Mutations in an antibody Fv modelled against a WXG100 family protein

An aspartate exposed on a helix lies at the heart of this binding site, with further acidic residues on either side and aliphatic side chains between them. The target is a WXG100 family type VII secretion target from Micromonosporaceae, and the binder is an antibody Fv with a heavy chain (HC) and a light chain (LC). All structures here are models, so every effect on binding should be read as a prediction, not a measurement.

Target sequence: MSALIIIDADALNRVAAELKVPAETVRRAIEAFNDTIAGIGKPWGDDKLGKEWAKVYNPGVLSVQEGFDQIVDSLIGLSEDFKTMAKAYLHAEQSNTR

Starting binder: VH: QVQLQQPGAELVKPGASVKLSCKASGYTLRGVYMHWVKQRPGRGLEWIGRIRMLSELIKYNEKFKSKATLTVDKPSSTAYMQLSSLTSEDSAVYYCAREDIDGGKRDQYWGQGTTLTVSS VL: QAVVTQESALTTSPGETVTLTCRSSTGAVTTGNGPNWVQEKPDHLFTGLIGGTSNRNPGVPARFSGSLIGDKAALTITGAQTEDEAIYFCALRINNQWVFGGGTKLTVL

Numbering is sequential along each chain, and residues without an HC or LC label belong to the target. In the starting model the central aspartate, D73, meets HC G31 of CDR-H1 and HC R52, HC L54 and HC S55 of CDR-H2. HC R30 pairs with D81, HC R50 with D69, and both HC R106 and LC R93 with E66. Each trial is built on, and compared with, the current lead, which is initially the starting binder.

Trial 1 makes LC R93P in CDR-L3, and the modelled interface improves. The arginine forms a salt bridge with E66, whereas the proline rests against L62. A compact nonpolar ring plausibly suits this leucine and may steady the loop, while HC R106 is available to pair with E66. The variant becomes the current lead.

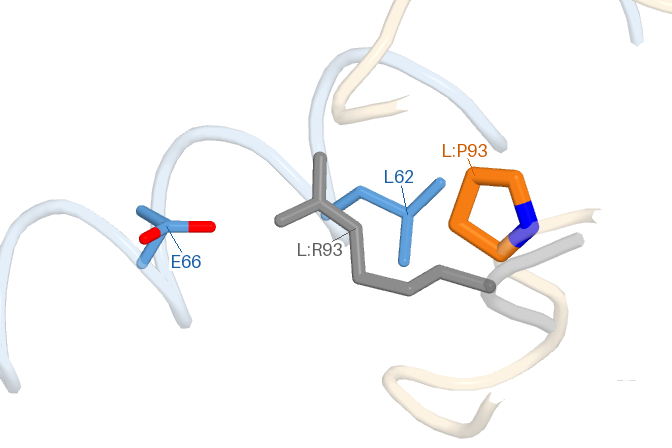
LC R93P beside target L62 and E66, with the old side chain in gray, the new one in orange and target residues in blue. In every panel, a dashed line is a polar contact in that particular model; the discussion ignores those that don't recur across predictions.

Trial 2, HC R52L+L54Q+I58T+D102Q, comes out ahead in the prediction. In CDR-H2, HC L52 gives up the arginine's salt bridges to E66 and D73 but still lies against D69 and D73. HC L54 covers D73 and I76, while its glutamine replacement covers D73 and G77 and hydrogen bonds to E80. HC position 58 makes no lasting contact in either form, and HC Q102 in CDR-H3 only grazes Q70. Nearby, HC Y33 settles against D69, HC I101 against Q70, and HC S55 gains a hydrogen bond to D73, although HC L57 leaves I30 and D69. The benefit cannot be assigned to any one mutation, and all four are carried forward.

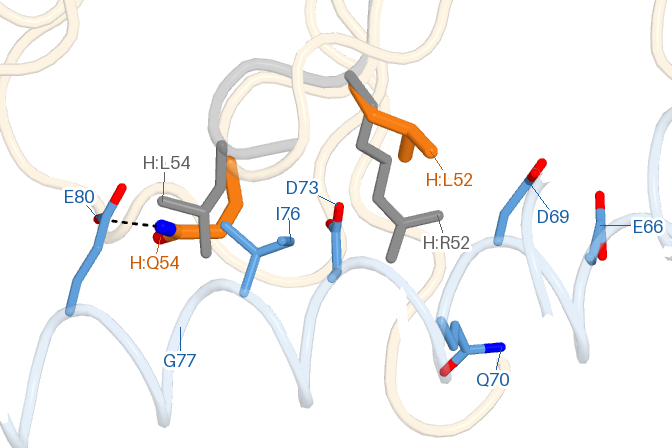
HC R52L+L54Q with target E66, D69, Q70, D73, I76, G77 and E80.

With HC I101V in trial 3, the modelled interface deteriorates. This CDR-H3 isoleucine leans on Q70, and valine, one carbon smaller, hardly reaches it. HC Q54 also loses its hydrogen bond to E80, and new contacts of HC S55 with I76 and HC L57 with D69 do not compensate. The extra reach of isoleucine appears useful, and it stays.

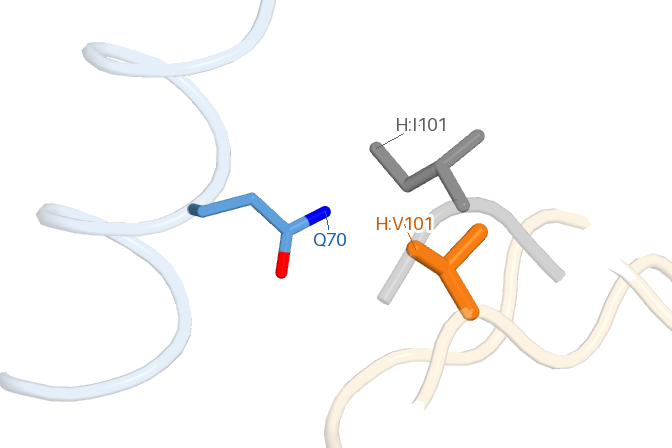
HC I101V next to target Q70.

Trial 4 introduces LC P93R+W98T and finishes about level in the prediction. The restored arginine contacts L62 and regains the salt bridge to E66, while neither residue at LC position 98 engages the target consistently. LC D71 gains a salt bridge to K51 and HC S55 meets I76, but HC R50 parts from D69, HC L57 from R27 and LC A28 from K55. Gains and losses may cancel, though the second mutation prevents a clean comparison of arginine with proline. The current lead is unchanged.

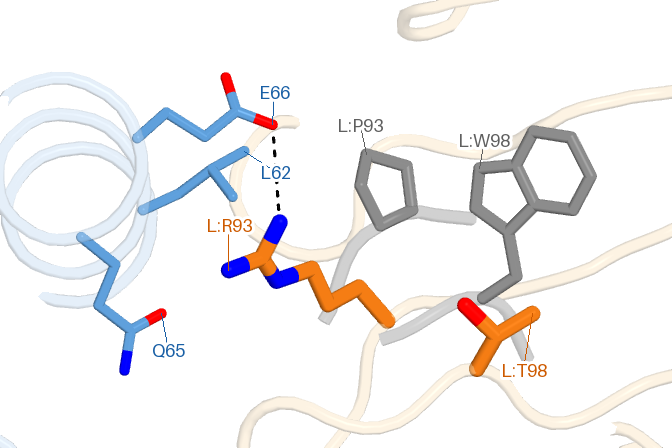
LC P93R+W98T with target L62, Q65 and E66.

LC P93K, in trial 5, comes out behind in the prediction. The lysine abandons L62 for a salt bridge with D73, and the binder shifts on the target. HC L57 loses R27, LC A28 loses K55, and LC N95 loses its hydrogen bond to Q65. A new charge pair seems a poor exchange when it comes with a displaced binder, and the proline is kept.

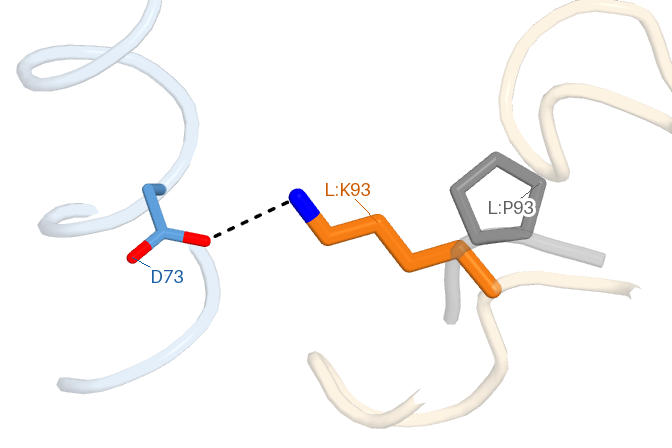
LC P93K and target D73, with the previous binder superimposed on the new pose.

Trial 6 combines HC R30L+G31L+L52I+L57P, and the modelled interface deteriorates severely. No reliable binding position is found, so only the former contacts can be described. HC R30 pairs with D81 and hydrogen bonds to the backbone of G77, which a leucine side chain cannot do. HC G31 brings its backbone to D73, where added bulk may not fit. HC L52 lies on D69 and D73 and HC L57 on R27, and branching or proline could reshape their loop. Any of these could be responsible, and none is retained.

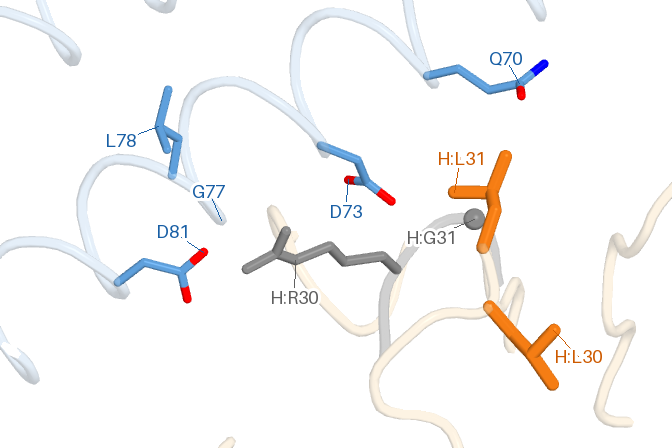
HC R30L+G31L overlaid on the earlier pose, with target Q70, D73, G77, L78 and D81.

In trial 7, HC Y33L + LC T26S falls behind in the prediction. The CDR-H1 tyrosine both hydrogen bonds to D69 and lies against it, whereas leucine has no hydroxyl and makes no persistent contact. HC L52 also leaves D73, and the hydrogen bonds from HC Q54 to E80 and HC S55 to D73 disappear. LC position 26 only brushes A54 and N58 as either threonine or serine. The tyrosine is thus the likelier loss, though it is not tested alone, and the pair is set aside.

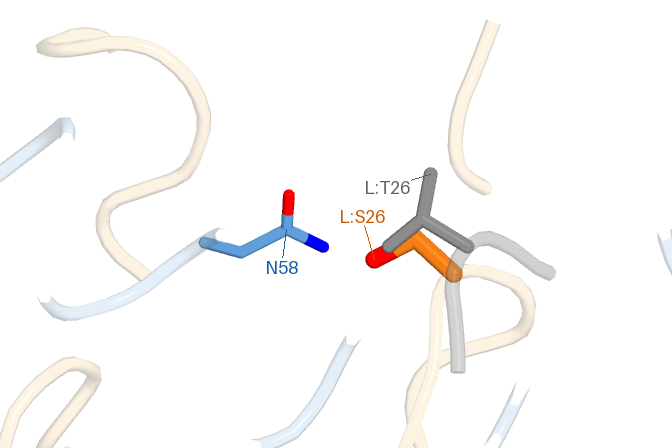
LC T26S near target N58.

Trial 8, HC G31D+Y33F+L57F + LC T30D, comes out far behind in the prediction and is dropped. The variant cannot be placed with confidence. An aspartate at HC position 31 would put negative charge beside D73, and HC F33 lacks the hydroxyl that bonds to D69. HC F57 adds bulk where leucine meets R27, and LC D30 replaces a CDR-L1 threonine that touches K55. Repulsion and the missing hydroxyl are reasonable suspects, but their effects cannot be separated.

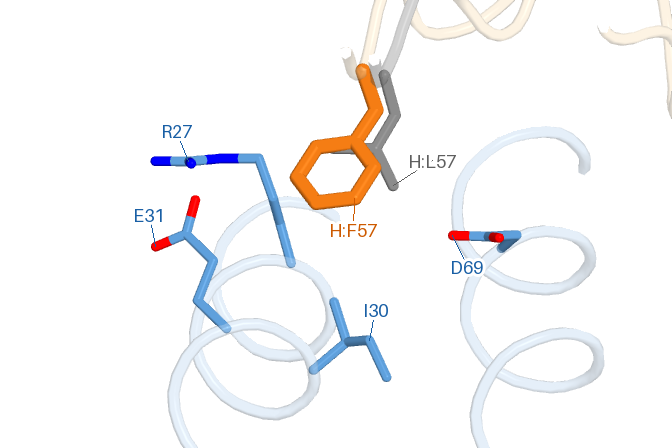
HC L57F among target R27, I30, E31 and D69.

For HC R50D+I101S + LC G32L+P93E in trial 9, the modelled interface deteriorates sharply. Again there is no dependable pose. HC D50 would turn a salt bridge with D69 into a meeting of like charges, and LC E93 would replace the proline on L62 with an acid near E66. HC S101 shortens the side chain that reaches Q70, while LC L32 adds bulk where glycine skims P59 and L62. Acids on this acidic face probably contribute, and the current lead stands.

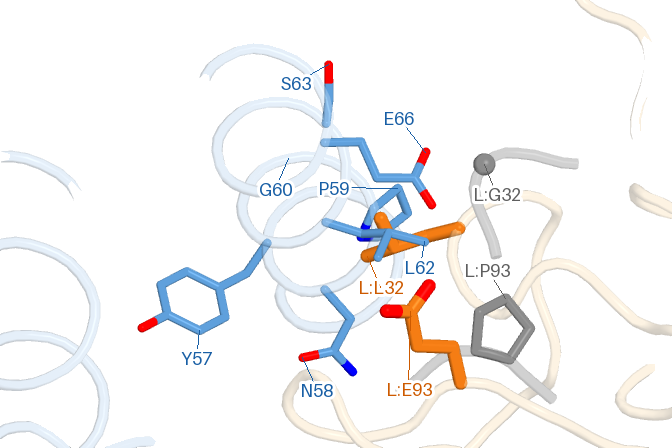
LC G32L+P93E overlaid on the earlier pose, with target residues including N58, P59, L62 and E66.

Trial 10 pairs HC R106S + LC G32R and lands well behind in the prediction. Its placement on the target is uncertain. Serine cannot maintain the CDR-H3 salt bridge to E66, and arginine may be too large for the CDR-L1 position beside P59 and L62. Either change could account for the result, and neither is adopted.

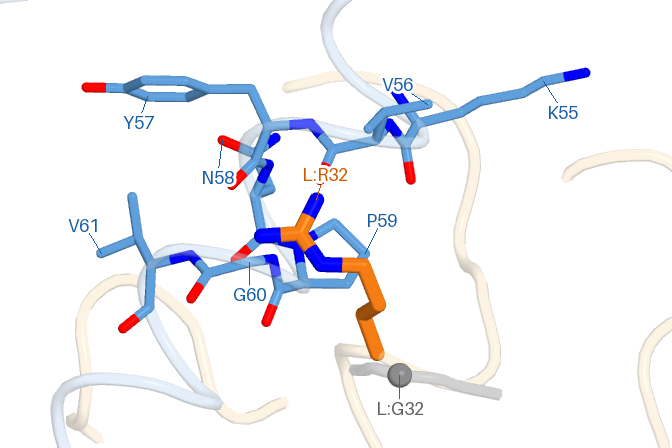
LC G32R overlaid on the earlier pose, with the target segment from K55 to V61.

The single mutation HC S55D in trial 11 makes the modelled interface deteriorate drastically. The serine nestles against V72 and D73 and hydrogen bonds to D73 through both backbone and side chain. With aspartate, no credible pose emerges. Replacing a small hydrogen bond donor with a larger, negatively charged group probably both repels and crowds D73, so serine remains.

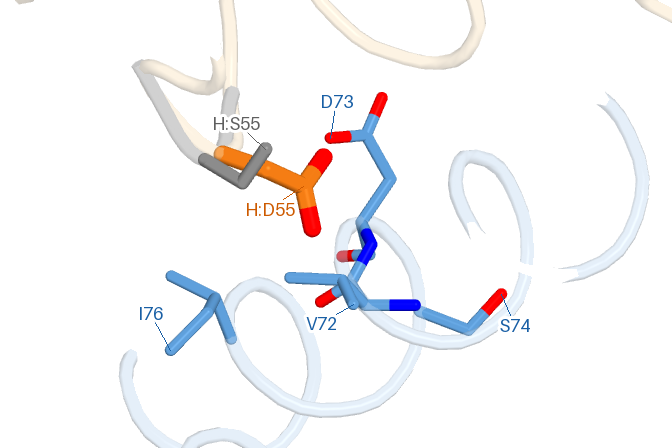
HC S55D overlaid on the earlier pose, with target V72, D73, S74 and I76.

Trial 12 makes LC G34P+I94L, which comes out ahead in the prediction. Proline lightly touches L62 where the CDR-L1 glycine has no regular contact, and LC position 94 stays clear of the target before and after. The neighbouring LC N33 gains a hydrogen bond to the backbone of N58. Proline may hold CDR-L1 in a shape that favors this bond, although the two mutations are not separated. Both enter the current lead.

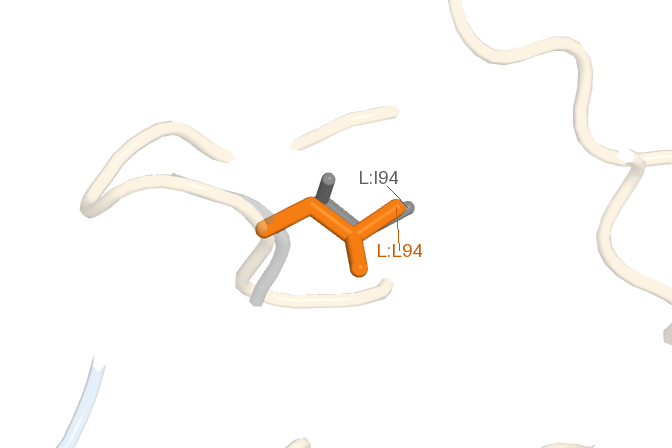
LC I94L, with no target residue close enough to be drawn.

In trial 13, HC R30W puts the variant far behind in the prediction. Arginine lies over G77, hydrogen bonds to its backbone and pairs with D81, whereas the tryptophan variant has no trustworthy pose. A rigid, neutral ring presumably cannot replace a flexible chain with a charged tip, in keeping with the leucine variant of trial 6. The arginine is retained.

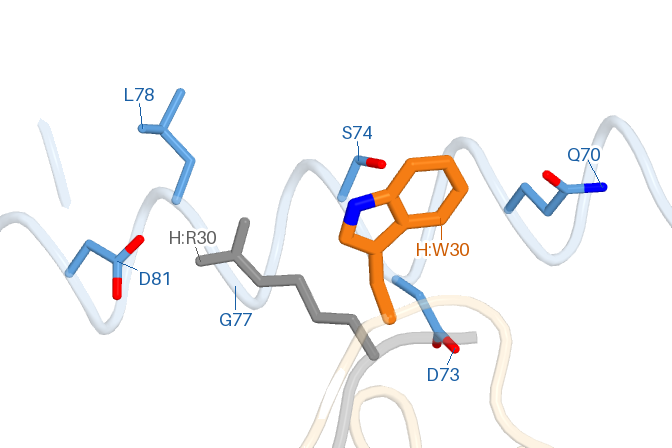
HC R30W with target Q70, D73, S74, G77, L78 and D81.

Trial 14 tests HC Q54N, and the modelled interface deteriorates greatly. In the current lead the glutamine spreads over D73, I76 and G77. Asparagine hydrogen bonds to E80 but gives up that coverage, while HC Y33 loses its packing against D69 and LC N33 detaches from N58. With one methylene fewer, it probably offers too little nonpolar surface to the helix, and it is not kept.

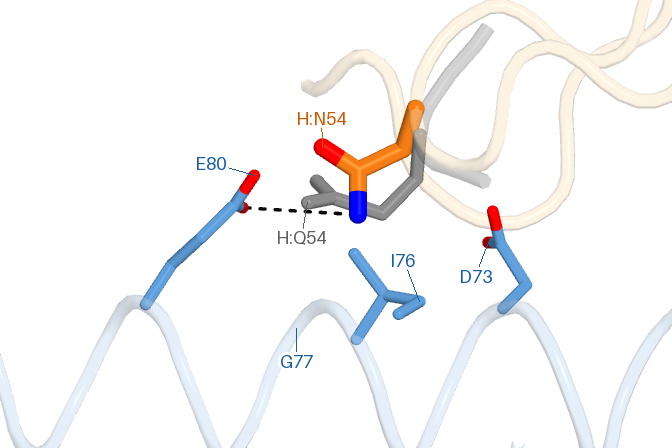
HC Q54N with target D73, I76, G77 and E80.

HC S55G, in trial 15, also comes out far behind in the prediction. The serine now makes backbone hydrogen bonds to R27 and D73, a side-chain bond to D73 and close contact with V72. Glycine removes the hydroxyl, may loosen the loop, and yields no well-defined pose. Together with trial 11, this suggests that smallness alone is insufficient and that the hydroxyl matters. The current lead holds.

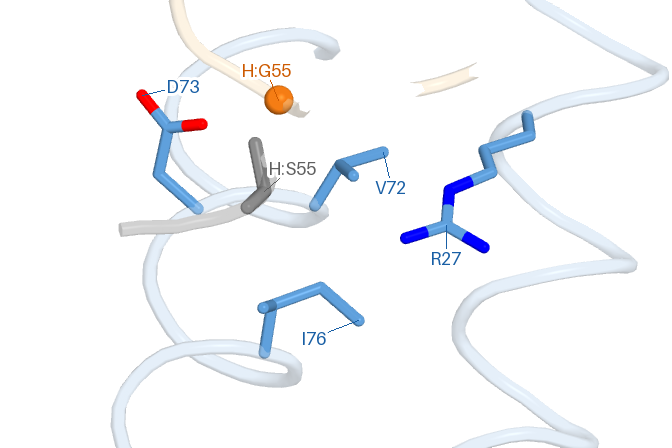
HC S55G with target R27, V72, D73 and I76.

Trial 16 brings together HC G31D+S55Y+L57D+K59L, and the modelled interface deteriorates heavily. The binder's position is unresolved. HC D31 and HC D57 would add acids near D73 and D69 respectively, and HC Y55 would force a large ring into the serine's place. HC L59 replaces a lysine that only fleetingly meets N34 and Q65. Since both single substitutions at HC position 55 fare badly, that change might suffice. The set is discarded.

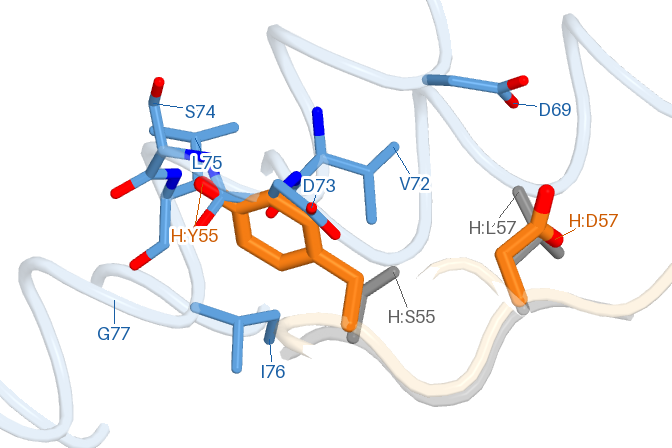
HC S55Y+L57D overlaid on the earlier pose, with target D69 and the segment from V72 to G77.

With HC Q54L in trial 17, the modelled interface is about as good as before. Leucine covers D73 and I76 but not G77, and HC L52 and HC S55 lose some packing around V72 and D73. The tolerance of leucine, unlike asparagine, suggests that covering the helix matters more here than carrying an amide. Glutamine stays in the current lead.

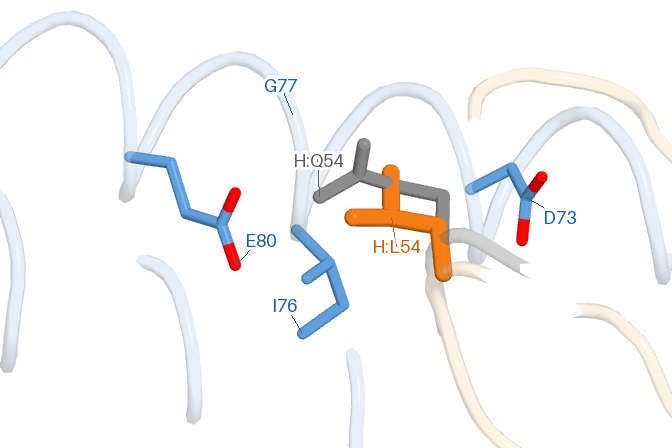
HC Q54L with target D73, I76, G77 and E80.

The best design overall is that of trial 12, which carries HC R52L+L54Q+I58T+D102Q + LC G34P+R93P+I94L. It comes out far ahead of the starting binder in the prediction, and its interface is modelled with confidence.

Final binder: VH: QVQLQQPGAELVKPGASVKLSCKASGYTLRGVYMHWVKQRPGRGLEWIGRILMQSELTKYNEKFKSKATLTVDKPSSTAYMQLSSLTSEDSAVYYCAREDIQGGKRDQYWGQGTTLTVSS VL: QAVVTQESALTTSPGETVTLTCRSSTGAVTTGNPPNWVQEKPDHLFTGLIGGTSNRNPGVPARFSGSLIGDKAALTITGAQTEDEAIYFCALPLNNQWVFGGGTKLTVL

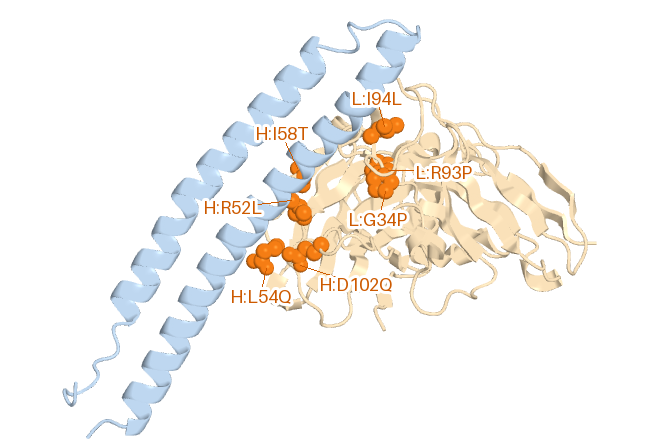
The final complex, with the target in pale blue, the binder in pale orange and side chains that differ from the start as orange spheres.

The predictions favor a binder that meets this acidic helix with well-placed hydrogen bond donors and close packing. Single mutations give the clearest support to serine at HC 55 on D73, arginine at HC 30 on G77 and D81, glutamine or leucine at HC 54 over D73 and I76, isoleucine at HC 101 on Q70, and proline at LC 93 on L62. Combined mutations suggest, less directly, keeping glycine at HC 31 and LC 32, tyrosine at HC 33 and arginine at HC 50 for D69, and arginine at HC 106 for E66. Leucine at HC 52 and proline at LC 34 belong to favorable sets. The final model also uses framework HC K74 at E80, and LC N33, LC N95 and LC N96 for hydrogen bonds at N58, Q65 and D69.

The models argue against acids facing E66, D69 or D73, against bulk where glycine or serine approaches the helix, and against trimming side chains that just reach it. They also give no automatic reward for a salt bridge, since the improved design has fewer arginines facing the acidic residues than the starting binder.